# Editing a nanobody against a fatty-acid-binding protein

The nanobody covers a surface of beta strands and their connecting loops, where aromatic and aliphatic side chains mix with polar and charged ones. That surface belongs to our target, a cytosolic fatty-acid-binding domain-containing protein from the fish group Percomorphaceae.

Target sequence: MAFAGKYQLETQTNYEEFLEAIGLQTAKTEHKVVTEVVQDGDNFTWTQSIPGWSWTTSFTLNKECEMESMKGEKFKGTATIDNEKLSLKFPEYFFTAEIVNDKLEMTCVTPGENSVTFKRVSGRI

Starting nanobody: QLQLVESGGGLVQAGGSMRLSCAASRNIGFLTVGWHRQAPGKQRELVAKIEGGSTSYADSVKGRFTISRDNTKNTVYLQMNSLKVEDTAVYYCAALISQFFGPYWGQGTQVTVSS

A model of the two together, with the target as the first chain:
């Protein structure tokens, strides 16, 4: 499965700018984040972790899944894959993920004229 | 904007007790919230987590620390009893606001346990 695997954060760009654009006080992460993706057909389990703390999202491609906005509001999100790029629209940003040169690239783009693009590149481990 | 403000830290004698507060600028009762700590020269570690009605603790604090929340005050607490010098650290409150880009952190509060 194209996304399945375990990845460790290598680089990211515009994280603080992205936090500000989506209405959060800026902060820096002190821990390297590990991402584990389990893919069984259209079913994804997406787990991110730091030492001692993990958090998991499960979703099924092309099916509405209940999700939570950054304001704490429930919404229905539908994950899709087109040309091997996973995408999901959140109220605050547009999320994509793809495998590029055997690395997981995750991107969040804020809407509007002053759009911010946050990118996280994680190497397979 | 969401803000998390830790308070309640300070100096306490070993064997004593202290309660930390993490006050949020809006309702966070639906979020997973964790208390982390960072001792000098060490990596930040999770000590307690509350998720819905469930709580969990690091082995080093189990039985001594209690995490709780009061949604009417948008506040998460860490009650720390039987404090040890090893508990000396900056304590941080964190909330999971998205599954794809990690926790949002407060600024921290210093806890110093003297012998």
């Amino acid at each position: 499965m194209a996304f399945a695997g375990k990845y460790q954060l290598e680089t990211q760009t515009n994280y603080e700018e992205f936090l500000e654009a989506i209405g959060l006080q800026t902060a820096k992460t002190e821990h390297k984040v590990v991402t584990e993706v389990v893919q069984d057909g259209d079913n994804f389990t997406w787990t991110q972790s730091i030492p001692g703390w993990s958090w998991t999202t499960s979703f099924t491609l092309n099916k509405e899944c209940e999700m939570e906005s950054m304001k704490g509001e429930k919404f229905k999100g539908t994950a899709t894959i087109d040309n091997e790029k996973l995408s999901l629209k959140f109220p605050e940003y547009f999320f994509t993920a793809e495998i590029v040169n055997d690395k997981l690239e995750m991107t969040c783009v804020t809407p509007g004229e002053n759009s911010v693009t946050f990118k996280r590149v994680s190497g397979r481990i | 904007q969401l803000q998390l403000v830790e308070s309640g830290g300070g100096l306490v004698q070993a064997g004593g007790s202290m309660r930390l507060s993490c006050a949020a600028s809006r309702n966070i009762g639906f979020l997973t919230v964790g208390w982390h700590r960072q001792a000098p020269g060490k990596q930040r570690e999770l000590v307690a987590k509350i998720e819905g009605g469930s709580t969990s603790y690091a082995d080093s604090v189990k039985g001594r620390f209690t995490i709780s929340r009061d949604n009417t005050k948008n506040t998460v607490y860490l009650q720390m009893n039987s404090l040890k010098v090893e508990d000396t650290a900056v304590y941080y409150c964190a909330a999971l606001i998205s599954q794809f880009f990690g926790p949002y952190w407060g600024q921290g509060t210093q806890v110093t346990v003297s012998s």

Every structure and binding outcome here is computed, and none is measured. Residues are numbered sequentially along each chain, not by an antibody scheme. All edits are to the binder, and each round starts from the best design so far, called the template.

## Round 1: Arg26 to Thr, Lys49 to Met

Arg26 in CDR1 hydrogen-bonds to the backbone of target Lys71, and Lys49 in CDR2 rests against target Trp53. Do these positive charges matter?

Prediction: Predicted affinity is essentially unchanged, and the template stays. Thr26 has no steady contact, Met49 still meets target Trp53, and binder Leu2 gains a backbone hydrogen bond with target Gly23. Neither charge seems essential.

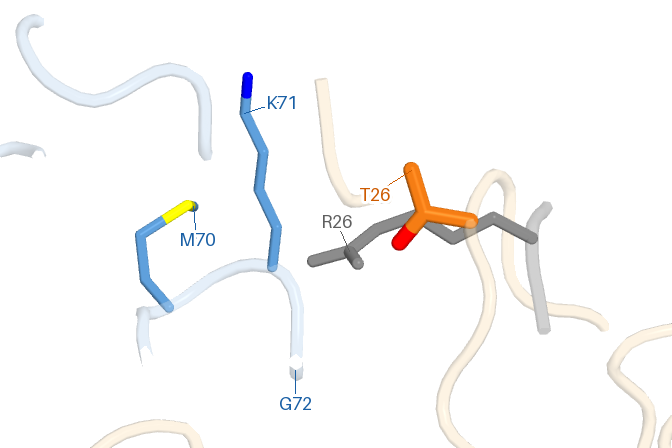
Arg26 to Thr near target Met70, Lys71 and Gly72, with the old side chain gray, the new one orange and target residues blue. Throughout, dashed lines are the polar contacts of just the one model drawn; some don't hold up in repeat predictions, and the text doesn't count them.

## Round 2: Phe100 to Asn, Phe101 to Thr

In CDR3, Phe100 sits among target Trp46, Phe59, Phe90 and Phe95, while Phe101 touches target Phe118. Can small polar residues stand in?

Prediction: This variant is predicted to bind far worse, and it cannot be placed reliably on the target. Asn and Thr probably offer too little hydrophobic surface for such aromatic surroundings.

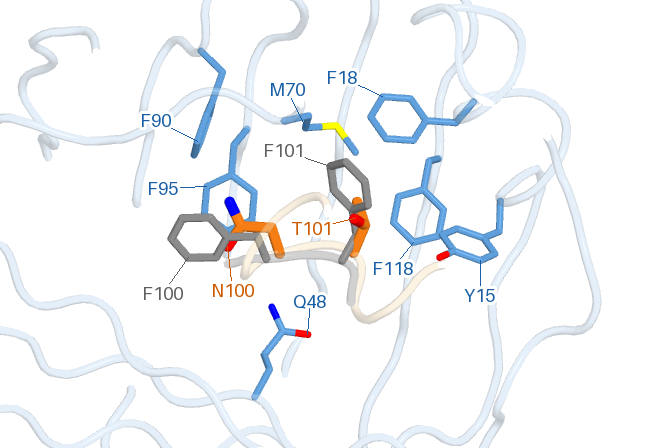
Phe100 to Asn and Phe101 to Thr, with target Phe90, Phe95 and Phe118.

## Round 3: Ala94 to Tyr, Leu96 to Val

Both CDR3 residues lie against target Trp53, and Leu96 also reaches target Trp55. What if one grows while the other shrinks?

Prediction: The predicted effect is strongly negative, with no dependable binding geometry. Tyr may crowd the site, or Val may fall short of the tryptophans.

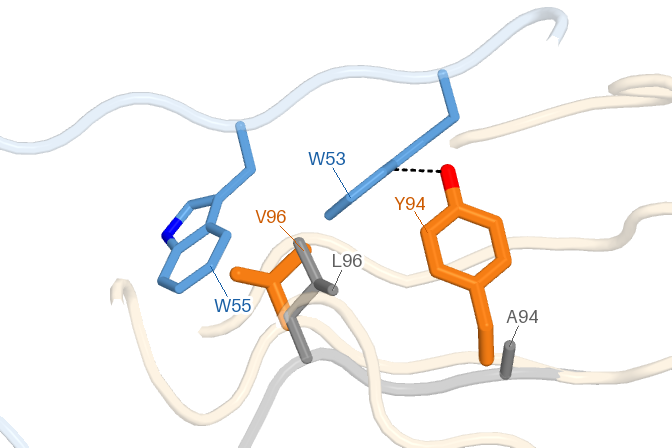
Ala94 to Tyr and Leu96 to Val beside target Trp53 and Trp55.

## Round 4: Leu96 to Val, Tyr104 to His

Leu96 spans target Trp53 and Trp55. Tyr104, ending CDR3, contacts target Leu24 and Gln25 and hydrogen-bonds to the latter's backbone. Will smaller relatives do?

Prediction: Predicted affinity is much lower, and the complex is uncertain. Shorter side chains may miss their partners, though either edit could be responsible.

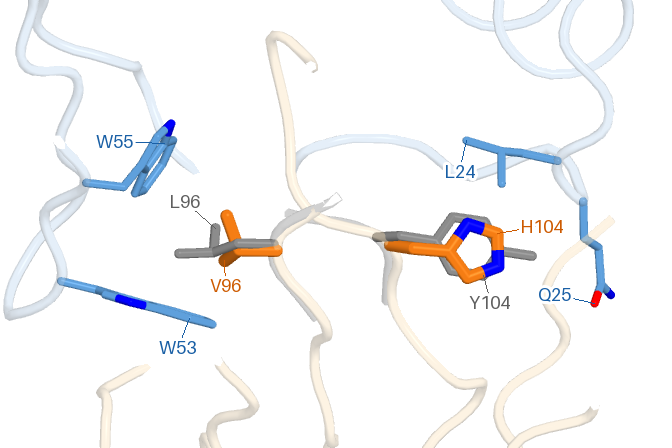
Leu96 to Val and Tyr104 to His, overlaid on the template's pose, with target Leu24, Gln25, Trp53 and Trp55.

## Round 5: Ser98 to Leu, Pro103 to Val

Within CDR3, Ser98 grazes target Trp55 and Tyr93, while Pro103 nestles against target Trp53 and Trp55. What do branched hydrophobic residues bring?

Prediction: The nanobody is predicted to bind much worse and has no clear placement. Proline restricts the backbone and fits well against aromatic rings, so its loss is one plausible cause.

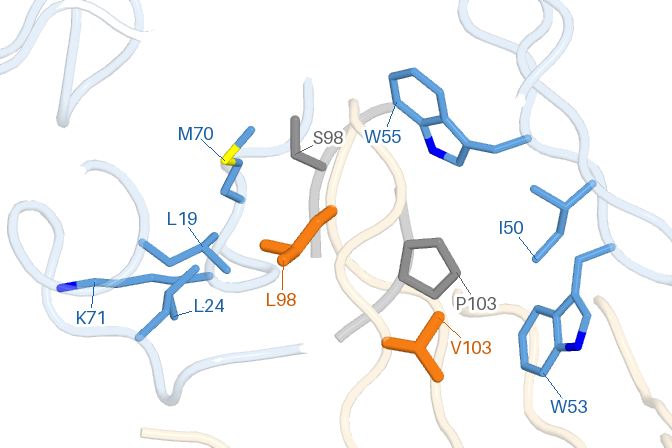
Ser98 to Leu and Pro103 to Val near target Trp53, Trp55 and Met70.

## Round 6: Leu31 to Tyr, Gln99 to Lys

Leu31 in CDR1 has no regular partner. Gln99 in CDR3 touches target Thr57 and makes a backbone hydrogen bond to target Trp55. What follows from adding a phenol and a positive charge?

Prediction: Predicted affinity is higher, and both edits enter the template. Tyr31 rests on target Gly72 and hydrogen-bonds to its backbone. Lys99 keeps the backbone bond and meets target Thr56, while binder Phe100 picks up target Thr57. The new CDR1 anchor may help, but neither edit is tested alone.

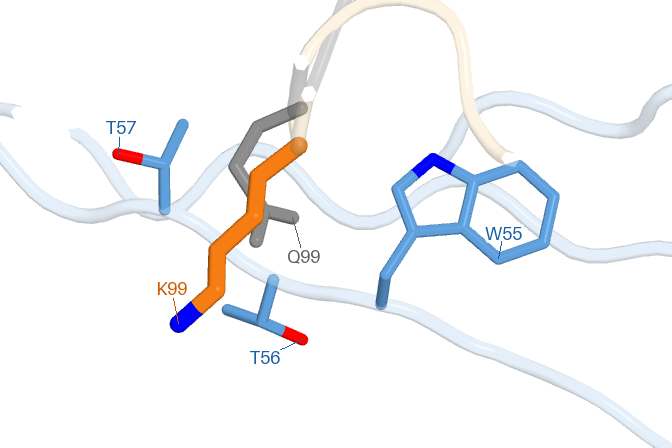
Gln99 to Lys beside target Trp55, Thr56 and Thr57.

## Round 7: Val33 to Tyr, Pro103 to Ser

Val33 in CDR1 only brushes target Trp53, whereas Pro103 presses on target Trp53 and Trp55. How does adding one ring and removing another play out?

Prediction: The predicted effect is large and negative, leaving no trustworthy contacts. Ser may loosen CDR3, or Tyr may not fit.

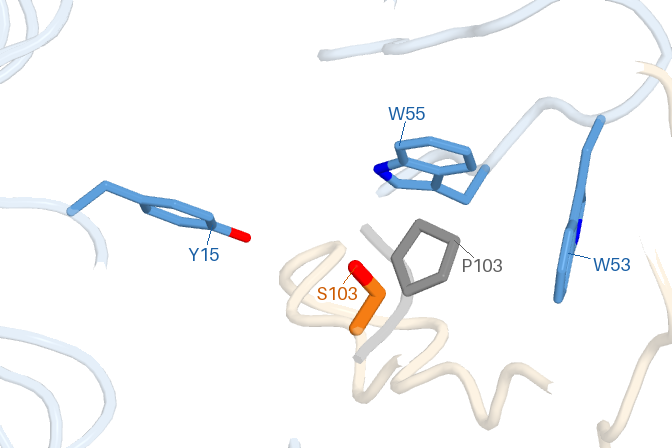
Pro103 to Ser, overlaid on the template's pose, with target Tyr15, Trp53 and Trp55.

## Round 8: Tyr31 to Phe, Phe100 to Leu

Tyr31 hydrogen-bonds to target Gly72, and Phe100 occupies a pocket of target Trp46, Thr57, Phe59, Leu88, Phe90 and Phe95. Do conservative swaps register?

Prediction: This design is predicted to bind worse. Phe31 still touches target Gly72 but loses the hydrogen bond, and Leu100 loses target Phe59, Leu88 and Phe95. These losses apparently outweigh new backbone hydrogen bonds to target Gln48 and Arg120 and a contact with target Met106.

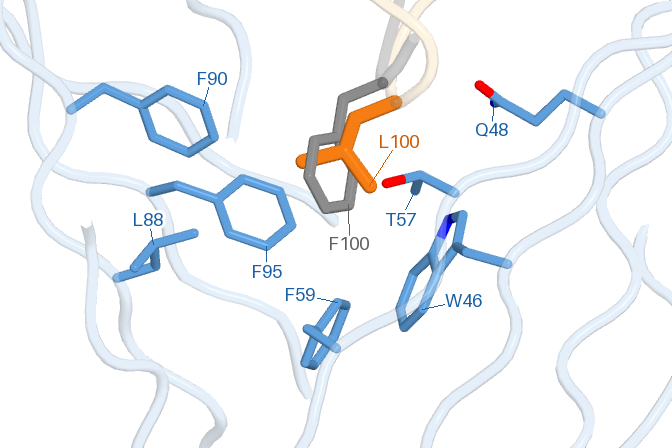
Phe100 to Leu among target Trp46, Phe59, Leu88, Phe90 and Phe95.

## Round 9: Phe100 to Glu, Phe101 to Thr

Phe100 fills the aromatic pocket, and in this template Phe101 contacts target Phe18, Met70, Tyr93, Cys108 and Phe118. How do an acid and an alcohol fare?

Prediction: Predicted affinity is far lower, with no convincing complex. Burying a carboxylate among hydrophobic residues probably adds to the cost of losing both rings.

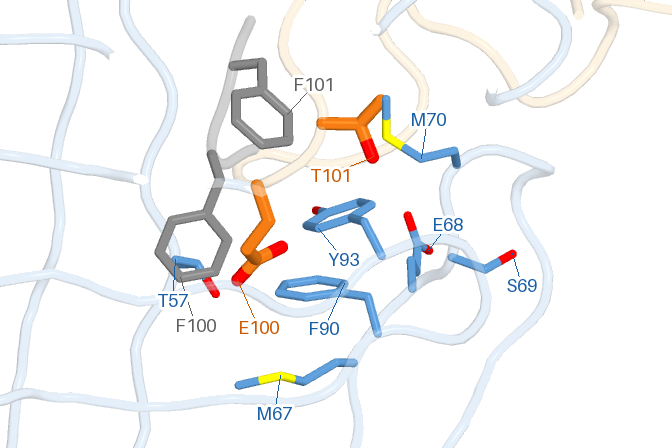
Phe100 to Glu and Phe101 to Thr, overlaid on the template's pose, with target Met70, Phe90 and Tyr93.

## Round 10: Gly52 to Asp, Ser98 to Ala

The binder's Gly52, in CDR2, makes no lasting contact, and Ser98 leans on target Met70. How much do such lightly engaged positions count?

Prediction: The variant is predicted to bind far worse. Asp52 has no partner, Ala98 keeps target Met70, and binder Phe101 gains a backbone hydrogen bond to target Arg120. The contacts do not explain this result.

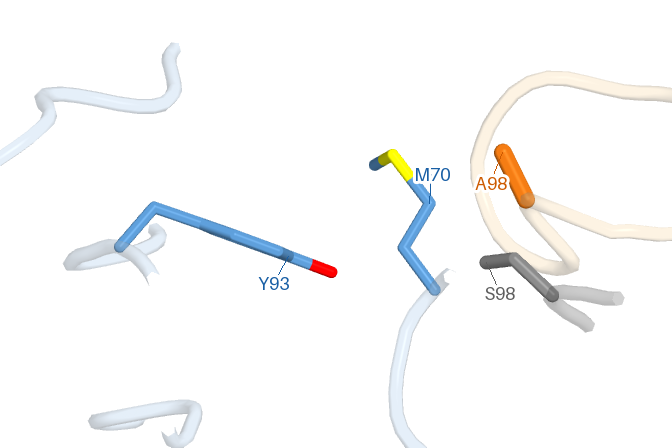
Ser98 to Ala beside target Met70 and Tyr93.

## Round 11: Gly34 to Ser, Leu96 to Lys

Gly34 in CDR1 skims target Trp53, and Leu96 lies across target Trp53 and Trp55. Is polarity welcome here?

Prediction: The predicted effect is sharply negative, and the binder's position is unresolved. Lys may bury a charge against the tryptophans, or Ser may lack room.

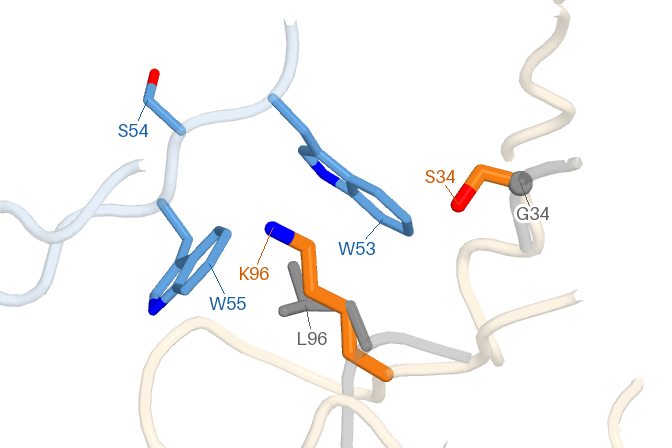
Gly34 to Ser and Leu96 to Lys, overlaid on the template's pose, with target Trp53 and Trp55.

## Round 12: Arg26 to Gln, Leu96 to Phe

Arg26 now only grazes target Met70 and Lys71, while Leu96 contacts target Trp53 and Trp55. Would those tryptophans prefer an aromatic neighbor?

Prediction: Much lower affinity is predicted, without a reliable arrangement. Since round 1 tolerates losing Arg26, the bulk of Phe96 is the likelier cause.

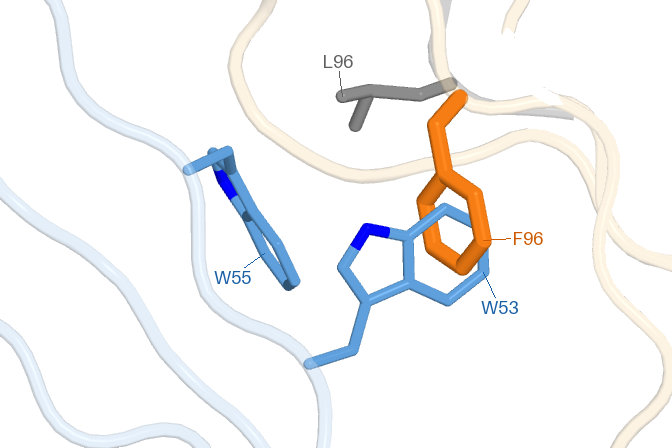
Leu96 to Phe, overlaid on the template's pose, with target Trp53 and Trp55.

## Round 13: Gly34 to Val, Phe100 to Ile

Gly34 lies just within reach of target Trp53, and Phe100 sits in the aromatic pocket. What do beta-branched replacements do?

Prediction: The design is predicted to bind much worse, and its contacts are uncertain. Ile may underfill the pocket, while Val adds bulk where there is no side chain in the template.

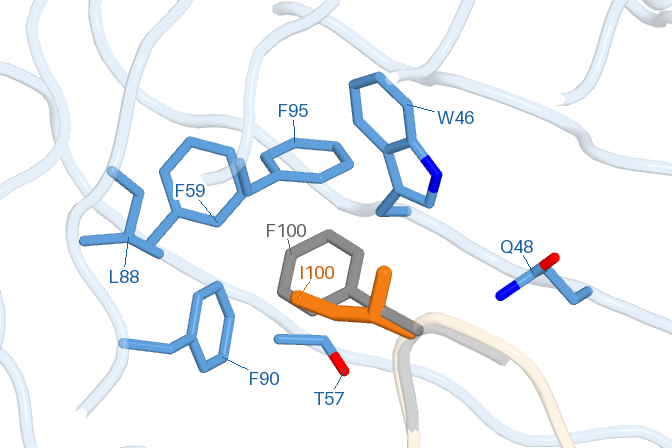
Phe100 to Ile among target Trp46, Phe59, Phe90 and Phe95.

## Round 14: Phe101 to Thr, Tyr104 to Ala

Phe101 lodges near target Met70, Tyr93 and Cys108, and Tyr104 holds target Leu24 and Gln25. Can CDR3 be lightened if Phe100 stays?

Prediction: Predicted affinity drops steeply, and no settled complex emerges. Phe100 appears insufficient, suggesting that at least one of the removed rings matters.

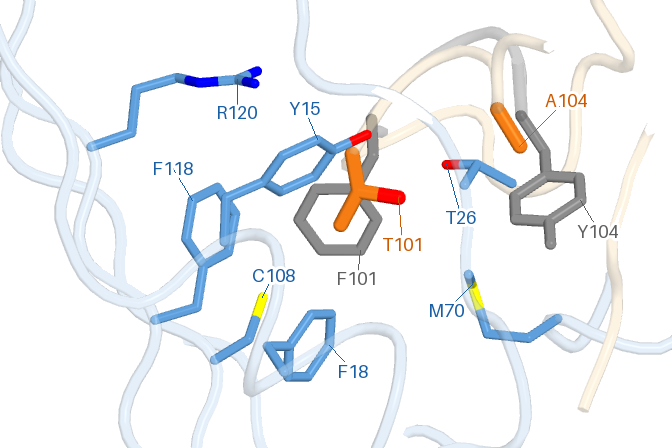
Phe101 to Thr and Tyr104 to Ala, with target Phe18, Met70, Cys108 and Phe118.

## Round 15: Ile97 to Arg, Phe101 to Leu

Ile97 in CDR3 touches target Leu24, and Phe101 occupies the patch around target Met70 and Tyr93. What about a charge at the first and an aliphatic chain at the second?

Prediction: A strongly negative effect is predicted, with the binding mode in doubt. Arg may be repelled by target Lys71, or Leu may cover the patch poorly.

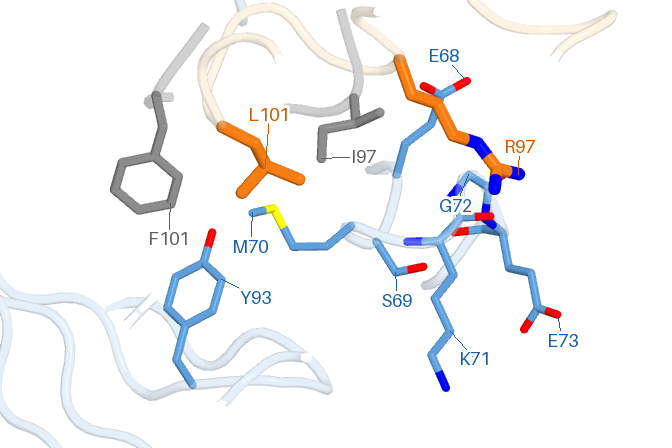
Ile97 to Arg and Phe101 to Leu, overlaid on the template's pose, with target Met70, Lys71 and Tyr93.

## Round 16: Phe100 to Leu, Pro103 to Ser

Phe100 reaches into the aromatic pocket, and Pro103 meets target Trp53 and Trp55. How does a more flexible loop behave?

Prediction: It is predicted to bind far worse, with no credible placement. Leu100 retains a defined complex in round 8, so losing proline probably adds to the damage.

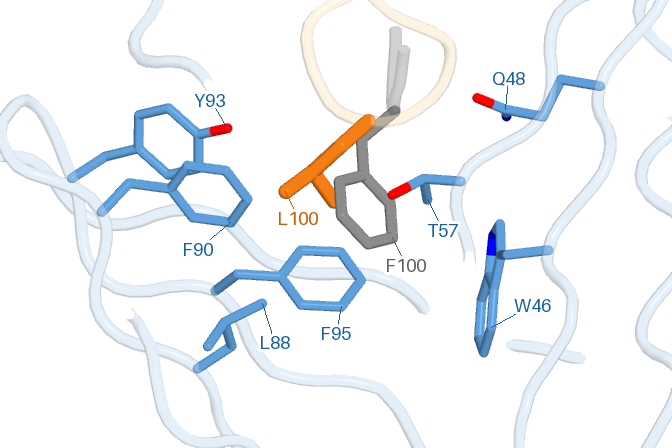
Phe100 to Leu, overlaid on the template's pose, with target Trp46, Phe90 and Phe95.

## Round 17: Gly34 to Leu, Phe100 to Leu

Gly34 hardly reaches target Trp53, while Phe100 is surrounded by target rings. Does leucine suit both sites?

Prediction: Predicted affinity is much lower, and the interface is undefined. The milder loss in round 8 suggests that bulk at binder position 34 carries its own penalty.

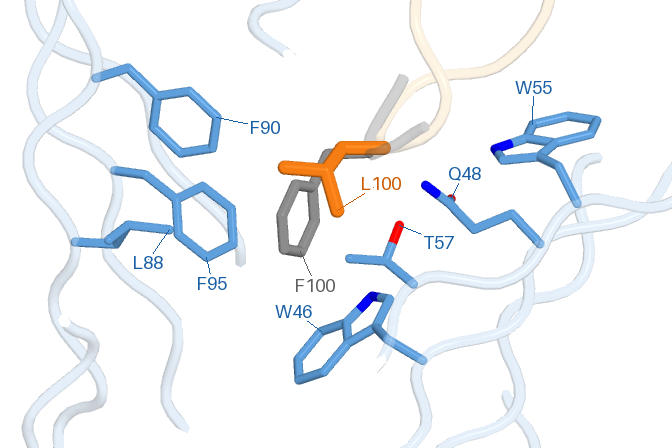
Phe100 to Leu near target Trp46, Trp55, Phe90 and Phe95.

## Round 18: Thr32 to Glu, Ile97 to Leu

Thr32 in CDR1 rests on target Trp53, and Ile97 on target Leu24. What comes of an acid and a shifted methyl branch?

Prediction: The design is predicted to bind far better, and both edits join the template. Glu32 stays against target Trp53 and adds a hydrogen bond, plausibly to the indole NH. Leu97 now contacts target Lys71.

Elsewhere, binder Leu4 gains a backbone hydrogen bond to target Gln25, and binder His36 reaches target Ile50. Binder Ser98 trades target Met70 for a hydrogen bond to the backbone of target Glu68, while binder Phe101 loses target Phe118. The interface seems to settle into a closer fit, for which neither edit can take sole credit.

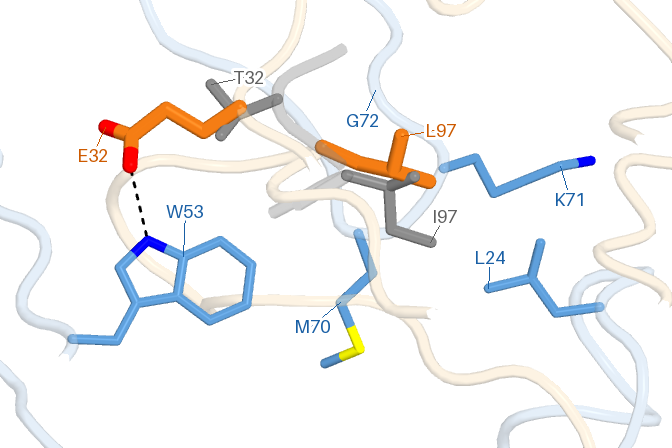
Thr32 to Glu and Ile97 to Leu, with target Leu24, Trp53 and Lys71.

## What does this target want from a binder?

The best design overall comes from round 18. It carries Leu31 to Tyr, Thr32 to Glu, Ile97 to Leu and Gln99 to Lys, and it is predicted to bind far better than the start, with a confidently modelled interface.

Final nanobody: QLQLVESGGGLVQAGGSMRLSCAASRNIGFYEVGWHRQAPGKQRELVAKIEGGSTSYADSVKGRFTISRDNTKNTVYLQMNSLKVEDTAVYYCAALLSKFFGPYWGQGTQVTVSS

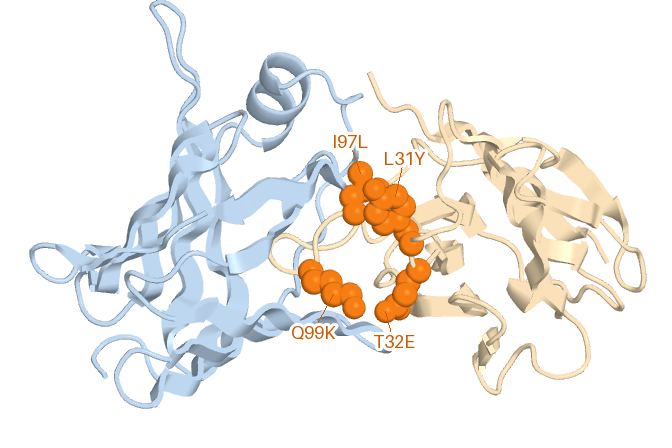
The final complex, with the target pale blue, the binder pale orange and side chains that differ from the start as orange spheres.

The predictions favor a hydrophobic core in CDR3. Binder Phe100 and Phe101 supply rings for the region lined by target Trp46, Met70, Phe90, Tyr93 and Phe95. Binder Leu96 and Pro103 fit against target Trp53 and Trp55, and binder Tyr104 holds target Leu24 and Gln25.

Around that core, they favor hydrogen-bonding side chains in CDR1: Tyr31 toward target Gly72 and Glu32 toward target Trp53, accompanied by Lys99 and Leu97 in CDR3. Binder positions 26 and 49 look more forgiving.

They disfavor smaller or polar replacements for the CDR3 aromatics, substitutions at binder Leu96 or Pro103, and added side chains at binder Gly34. Pairing Asp52 with Ala98 in the binder is also unfavorable, for unclear reasons. Because every round combines edits, each single-position preference remains an inference.